Fitting a minibinder to a Bacillales GTP pyrophosphokinase

The binder covers a surface of GTP pyrophosphokinase from Bacillales where several helices meet a loop. Charged and polar side chains lie there among a tyrosine, leucines and isoleucines.

The target sequence, which may be one domain of the protein, is: MSESRVLHLEKTLTWMGFEDSIRALDWMKQEMCTDKGFSRHNGSHYYHHLVAVAQDLLDFGVKDQEIITASLLHDSIEDVEGITYLMIKDKFGQRVADMVQRVTKLKGIDYKNPENFIAYLKIILEDMGSCLIKASDRKHNIGTLLDATPEKKMRQALETETCIIPFLKEARNLYPRYAGYFFSVKTTVEPHIWEIKEHYAEVEKLNKIIQELQQRD

The starting minibinder, 69 residues long, is: NERSRRLVRMKMRVAAKVFIKENPEATDEQTRKAAEDLDEYLAALAVGFTLEEFVDEFRGSAAQARRDQ

Computed backbone of the complex, before any changes:
Amino acid sequence: MSESRVLHLEKTLTWMGFEDSIRALDWMKQEMCTDKGFSRHNGSHYYHHLVAVAQDLLDFGVKDQEIITASLLHDSIEDVEGITYLMIKDKFGQRVADMVQRVTKLKGIDYKNPENFIAYLKIILEDMGSCLIKASDRKHNIGTLLDATPEKKMRQALETETCIIPFLKEARNLYPRYAGYFFSVKTTVEPHIWEIKEHYAEVEKLNKIIQELQQRD
Amino acid sequence: NERSRRLVRMKMRVAAKVFIKENPEATDEQTRKAAEDLDEYLAALAVGFTLEEFVDEFRGSAAQARRDQ
């Protein structure tokens, strides 16, 4: 159960002395839980996603408390009404607030348009910590689509292939300290992209056969 | 801090480009209102922009985006 993963992260952060990350996690447990309407597709607490993102970075050797703190907060401004850049700056400092703001999408922009999503990723590319957070975020999202709609699965697969893969290649070149991580994320998400595309190509083929058989009546 | 101000400018430039693409005949008043409605305005104040400075830079970015069309 994902609550055991939450407990594991709490113990890891305590052992590391990452008190700011613990405070950020506690805040997100209160704000991004199912009781407040924040659920994953499988019905679990949304903050389980935040835990997974932070834990993946720790597992690959990211030991920067500000990056881990920002990873836990990366959806806060975007998704939680009333959480602002200034609140994060006051609670956790300007670097944490800047990383969260960098990965926060602008309101009123259609990010399903690849041109807009690429421009957003270019902003992220100027900061190593923000690149790590975005890479971890996409890895978790593409790997947990089982309960998403077919339309969302295909949209995520195509967005990842068209926009995220080039972003990971660029981040790998810009930030050699974590080149192995960016490569690992790329090789992890590529099979998911291929599986989703192949599955729905086969479904489309079978649906055409069914339609043809039904029309014969 | 100059790095934080640069981030605000980068997001502002993207927003201005999209705004002009969607509103190619926007007036100066419509452009000013668009700048004031951005969440980035609040982040801009936190890193030392004045309202007038932010609005003027957004309008400049919008004018550049219009010329680039």

Every structure and outcome here is computed, and none is measured. Each variant is built on the best design so far, the incumbent, and compared with it. Mutations always refer to the binder.

Q: Binder A43, in a loop, rests against target Y85. What does A43D do?

A: It is predicted to be very harmful, and the starting design stays. The variant has no reliable placement on the target. In this background, a charged group may be hard to accommodate beside the aromatic ring.

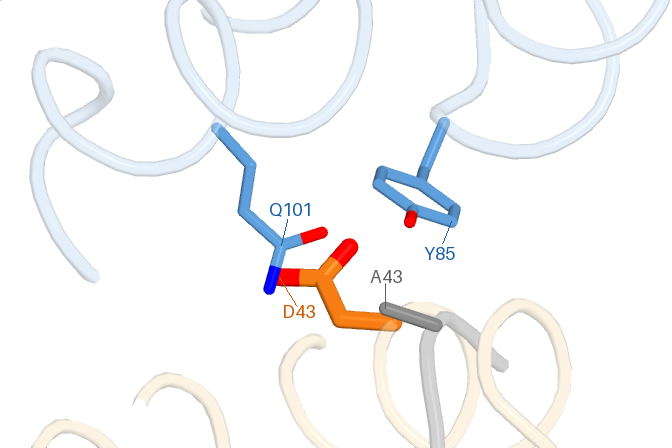
A43D is overlaid on the incumbent's pose near target Y85 and Q101, with the old side chain gray, the new one orange and target residues blue. The close-ups each come from a single predicted structure, whose polar contacts are dashed; some don't hold up in repeat predictions, and the text doesn't count them.

Q: Binder A35, in helix 2, makes no lasting contact with the target. How does A35G fare?

A: This change is predicted to be strongly harmful and is dropped. The modelled complex becomes uncertain, which direct contacts cannot explain. Glycine's flexibility may weaken the helix.

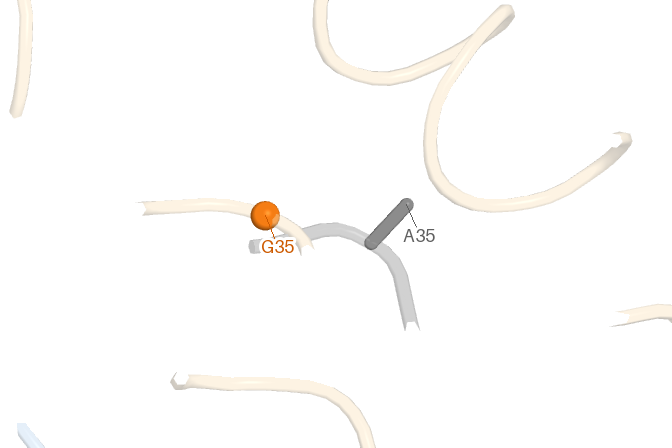
A35G is shown with no target residue close enough to draw.

Q: In binder helix 1, L7 lies against target D98, Q101 and R102, and V14 against target L106. In helix 2, D39 forms a salt bridge with target K107. What about L7F+V14L+D39E?

A: Together they are predicted to be very harmful, so the incumbent holds. No convincing arrangement emerges. Every substitution adds bulk, so crowding is plausible, but none can be singled out.

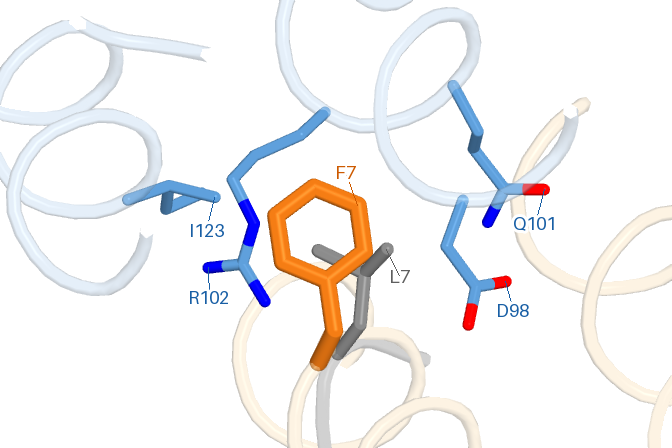
L7F is overlaid on the incumbent's pose beside target D98, Q101, R102 and I123.

Q: Binder R3 pairs with target D127, hydrogen bonds to the backbone of target E126 and sits near the like charge of target R102. Also in helix 1, R6 forms a salt bridge with target E126, and K17 grazes target E115. What follows from R3K+R6L+K17Y?

A: The set is rejected because it is predicted to be severely harmful. The binder's position becomes unclear. Losing the R6 salt bridge could matter, although the mutations are not separated here.

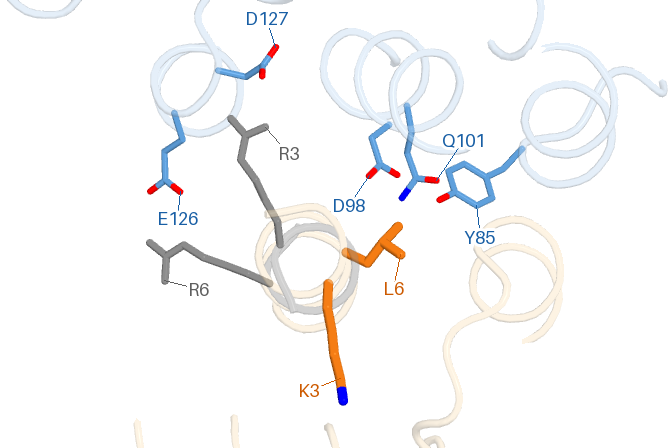
R3K and R6L are overlaid on the incumbent's pose, with target residues including E126 and D127.

Q: What does R3K do alone, replacing the arginine that reaches target E126 and D127?

A: It is predicted to be harmless, about level with the incumbent, which stays. The lysine holds no lasting contact, so the arginine's interactions look dispensable. The preceding loss therefore probably involves R6L, K17Y or the combination.

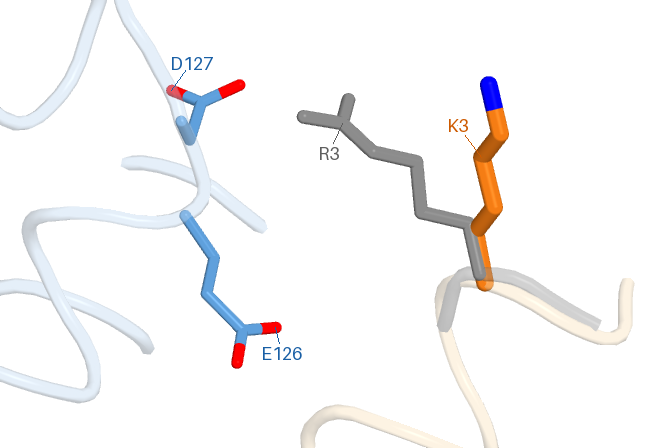
R3K is shown with target E126 and D127.

Q: Binder S4, early in helix 1, hydrogen bonds to target Q94 and D98. What happens with S4H?

A: Histidine is predicted to be very harmful and is not kept. The variant finds no dependable binding position. A ring may suit this polar spot less well than a small hydroxyl does.

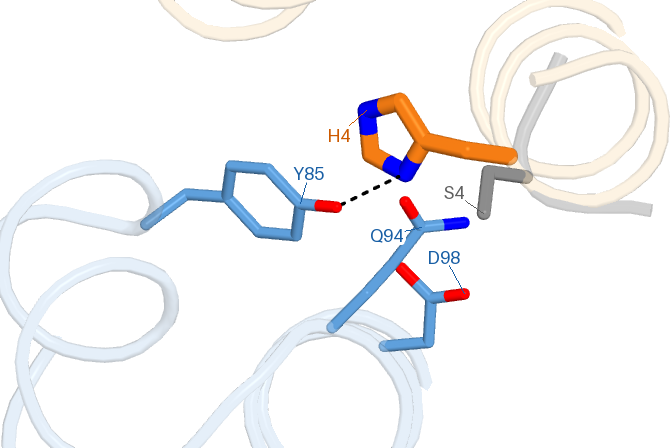
S4H is shown with target Y85, Q94 and D98.

Q: Binder T31, in helix 2, has no regular partner on the target. What is the effect of T31I?

A: It is predicted to be helpful, and this variant becomes the incumbent. Isoleucine also lacks a regular partner, so contacts do not explain the gain. It may favor the helix or the binder's internal packing more than threonine does.

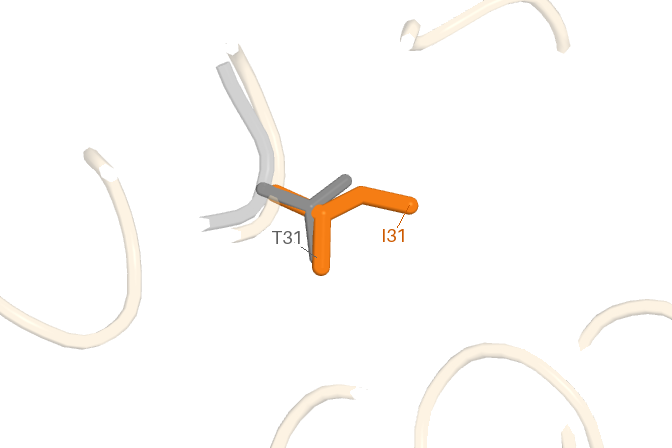
T31I is shown with no target residue near enough to appear.

Q: With T31I in place, binder A43 still leans on target Y85. How does A43D fare here?

A: Again it is predicted to be strongly harmful, and alanine stays. The placement is once more unreliable, suggesting that T31I does not help this loop accommodate aspartate.

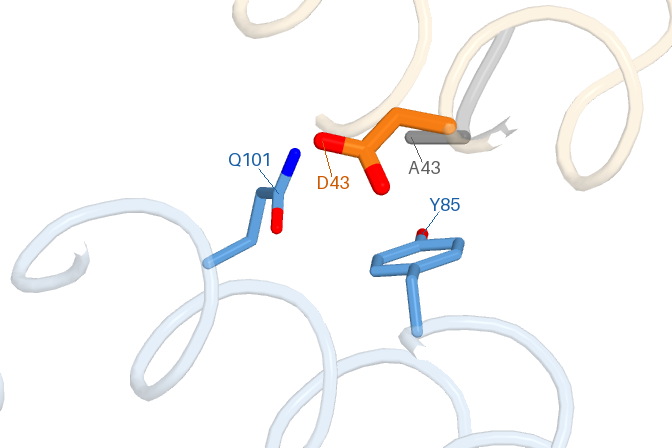
A43D is overlaid on the incumbent's pose beside target Y85 and Q101.

Q: Binder loop residue V47 also rests on target Y85. What does V47A bring?

A: The mutation is predicted to be very harmful and is discarded. Alanine loses steady touch with the target. Binder A46 now lies against target K89 but loses its backbone hydrogen bond to it, and binder D39 stops packing against target K107. Valine's branched side chain probably helps seat the loop on the tyrosine.

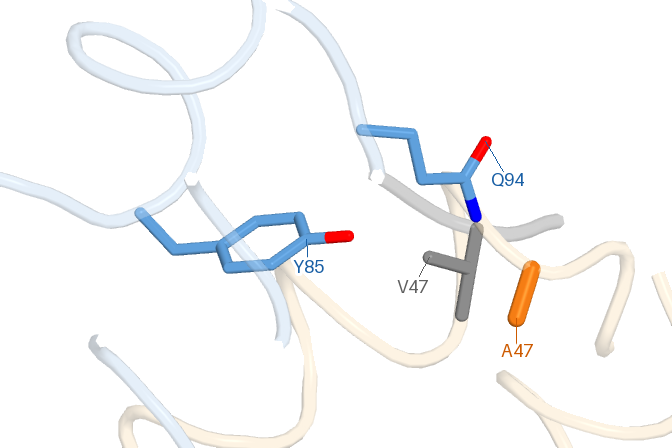
V47A is shown with target Y85 and Q94.

Q: What if A43G removes the binder methyl group that meets target Y85?

A: This is predicted to be greatly helpful, and it joins T31I in the incumbent. Glycine only brushes the tyrosine. Binder K11 gains packing and a hydrogen bond to the backbone at target R102, while binder Y41 gains a hydrogen bond to the backbone of target K105. Binder D39 loses its contacts with target K107, and binder E40 leaves target L106. A smaller, more flexible residue may let the binder settle differently.

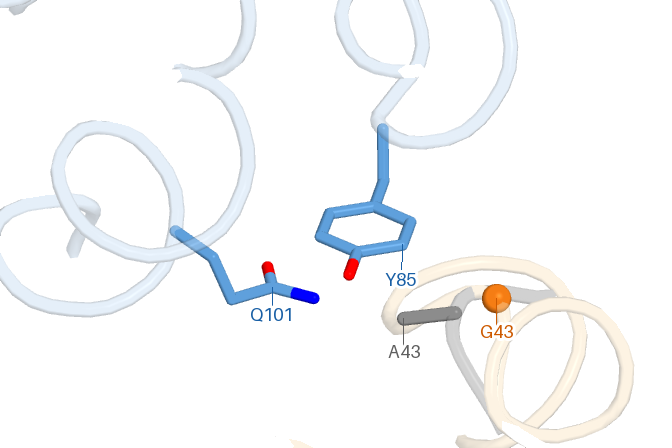
A43G is shown with target Y85 and Q101.

Q: In the new incumbent, binder S4 still hydrogen bonds to target Q94 and D98. What does S4H do now?

A: It is predicted to be very harmful here too, so serine remains. Histidine keeps hydrogen bonds to both partners and adds packing against them, so the contacts leave the loss unexplained. Its bulk may carry a cost.

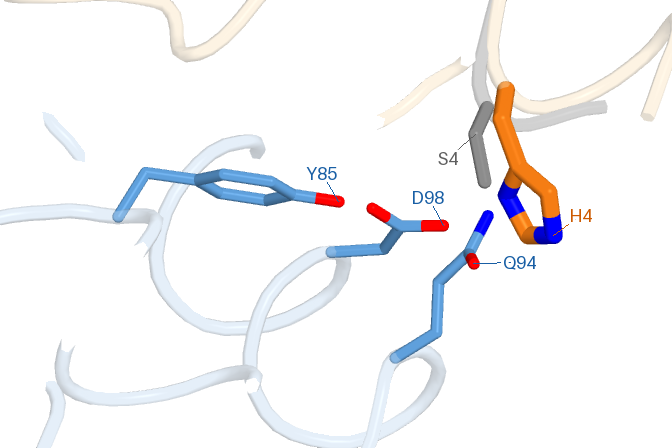
S4H is shown beside target Y85, Q94 and D98.

Q: Along binder helix 1, S4 bonds to target Q94 and D98, and V18 touches target I109. Binder K11 hydrogen bonds to the backbone of target Q101, R102 and T104 while lying against R102, L106 and I123. How does S4R+K11M+V18L compare?

A: The combination is predicted to be severely harmful, leaving the incumbent in place. No trustworthy complex results. Methionine cannot supply lysine's hydrogen bonds, but the larger residues at positions 4 and 18 could also contribute.

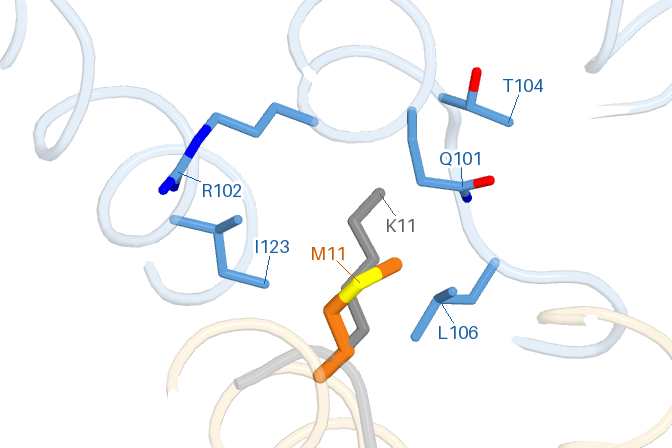
K11M is shown with target Q101, R102, T104, L106 and I123.

Q: Binder D39, in helix 2, now has no persistent target contact. What comes of reversing its charge with D39K?

A: The reversal is predicted to be very harmful and is not adopted. Lysine finds no partner either. Binder L7 leaves target D98 and binder K11 loses its contacts with target R102, while binder K11, V14 and L45 gain packing against target Q101, A119 and Y85, respectively. A positive charge may shift the binder indirectly, perhaps through repulsion from lysines in the target's loop.

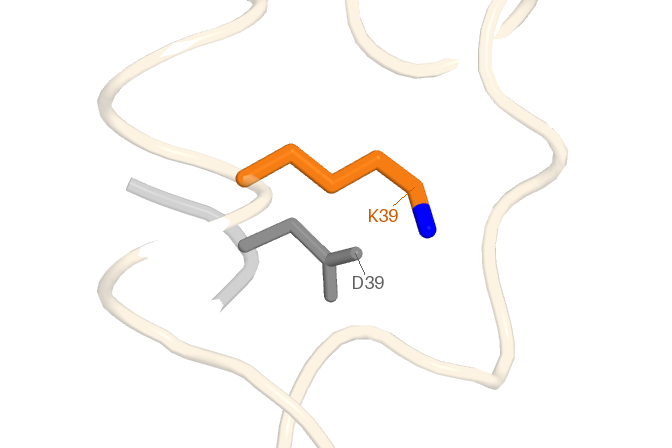
D39K is shown with no target residue within drawing range.

Q: Binder K11 donates hydrogen bonds to the backbone of target Q101, R102 and T104. What does K11E do?

A: Glutamate is predicted to be strongly harmful, so lysine is retained. The binder no longer has a well-defined position. Backbone carbonyl oxygens suit an ammonium group, whereas a carboxylate cannot donate to them and is probably repelled.

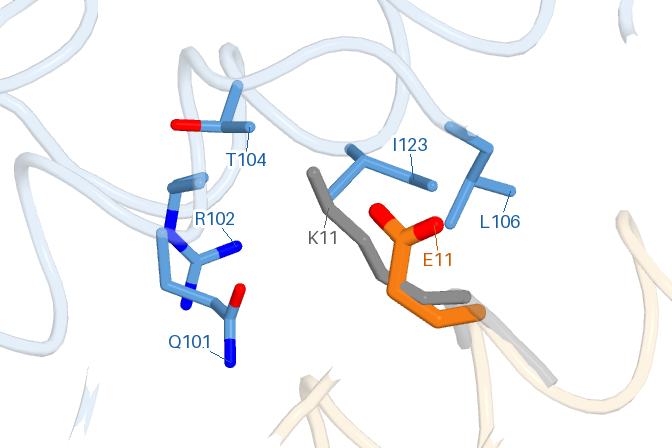
K11E is overlaid on the incumbent's pose among target Q101, R102, T104, L106 and I123.

Q: Binder K11 holds that same backbone, and binder K17 skims target E115. In helix 2, Y41 nestles against target I77, T104, L106 and K107 and bonds to the backbone of target K105. What about K11Y+K17Y+Y41R?

A: The incumbent stays, as this variant is predicted to be very harmful. Its placement is uncertain. Replacing either well-connected residue, K11 or Y41, could account for that, and a part for K17Y cannot be excluded.

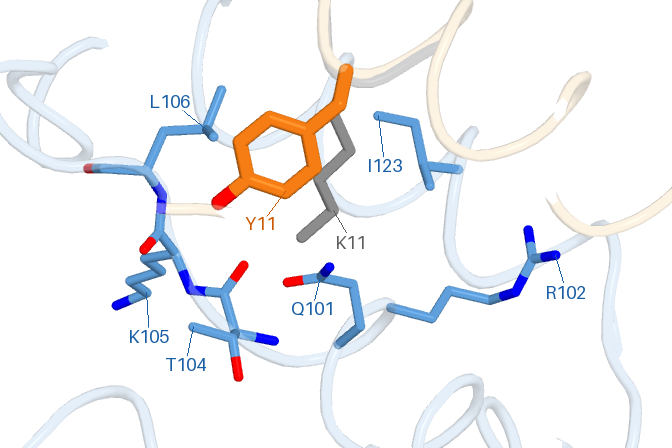
K11Y is overlaid on the incumbent's pose near target Q101, R102, T104, K105, L106 and I123.

Q: Binder M10, in helix 1, lies against target I123 and E126. Binder D39 has no lasting partner, and loop residue G43 brushes target Y85. What does M10Q+D39Y+G43D do?

A: The set is predicted to be helpful and is carried forward. Binder Q10 keeps contact with target I123 and hydrogen bonds to target E126. Binder D43 hydrogen bonds to target T84 and the backbone of target L86, and rests against Y85 and L86. Binder Y39 makes no regular contact, and binder V14 leaves target L106. The new hydrogen bonds may explain the gain, but no single mutation can take the credit. Since aspartate at position 43 is predicted to be very harmful in earlier backgrounds, its effect seems to depend on the accompanying residues.

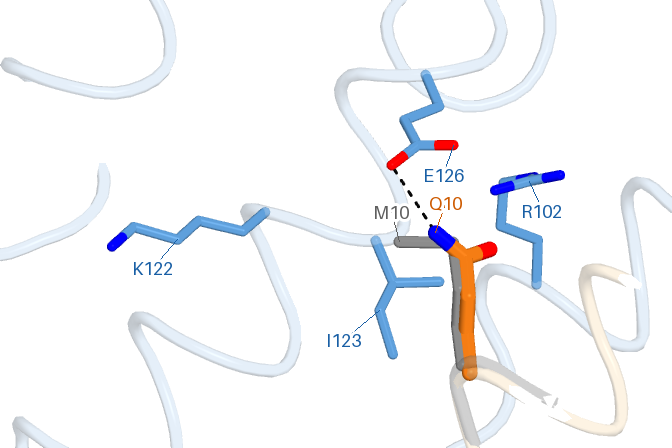
M10Q is shown with target R102, K122, I123 and E126.

The best design overall carries M10Q+T31I+D39Y+A43D relative to the start. It is predicted to be far better than the starting design, with a confidently modelled interface.

Its sequence is: NERSRRLVRQKMRVAAKVFIKENPEATDEQIRKAAEDLYEYLDALAVGFTLEEFVDEFRGSAAQARRDQ

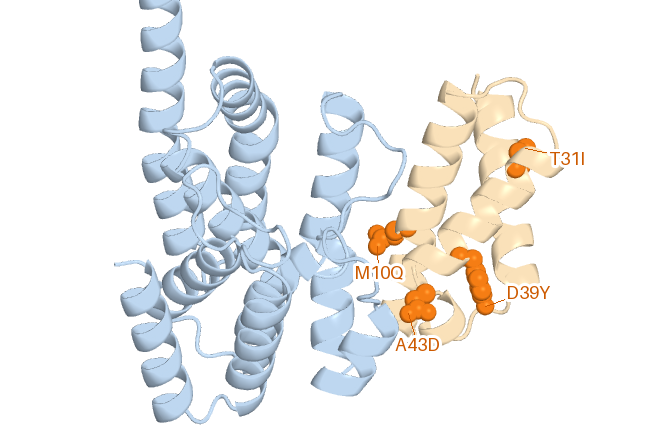
The whole final complex is shown with the target pale blue, the binder pale orange and the side chains that differ from the start as orange spheres.

Along binder helix 1, the predictions favor a small hydrogen-bonding serine at position 4, facing target Q94 and D98, and a lysine at 11 that reaches the backbone of target Q101, R102 and T104. Binder L7 and V18 provide nonpolar packing, R6 and Q10 engage target E126, and K21 pairs with target E115. From helix 2, an aromatic Y41 lies along the target loop from T104 to K107. These supporting roles rest on modelled contacts, since no variant tests them alone.

In the binder's loop, the predictions favor valine at 47 against target Y85. Position 43 depends on context: glycine is favored over alanine, and aspartate is accommodated only alongside M10Q and D39Y. Away from the interface, isoleucine is preferred to threonine at 31. The changes to avoid, as predicted, are histidine at 4, glutamate at 11, glycine at 35, lysine at 39 and trimming position 47 to alanine.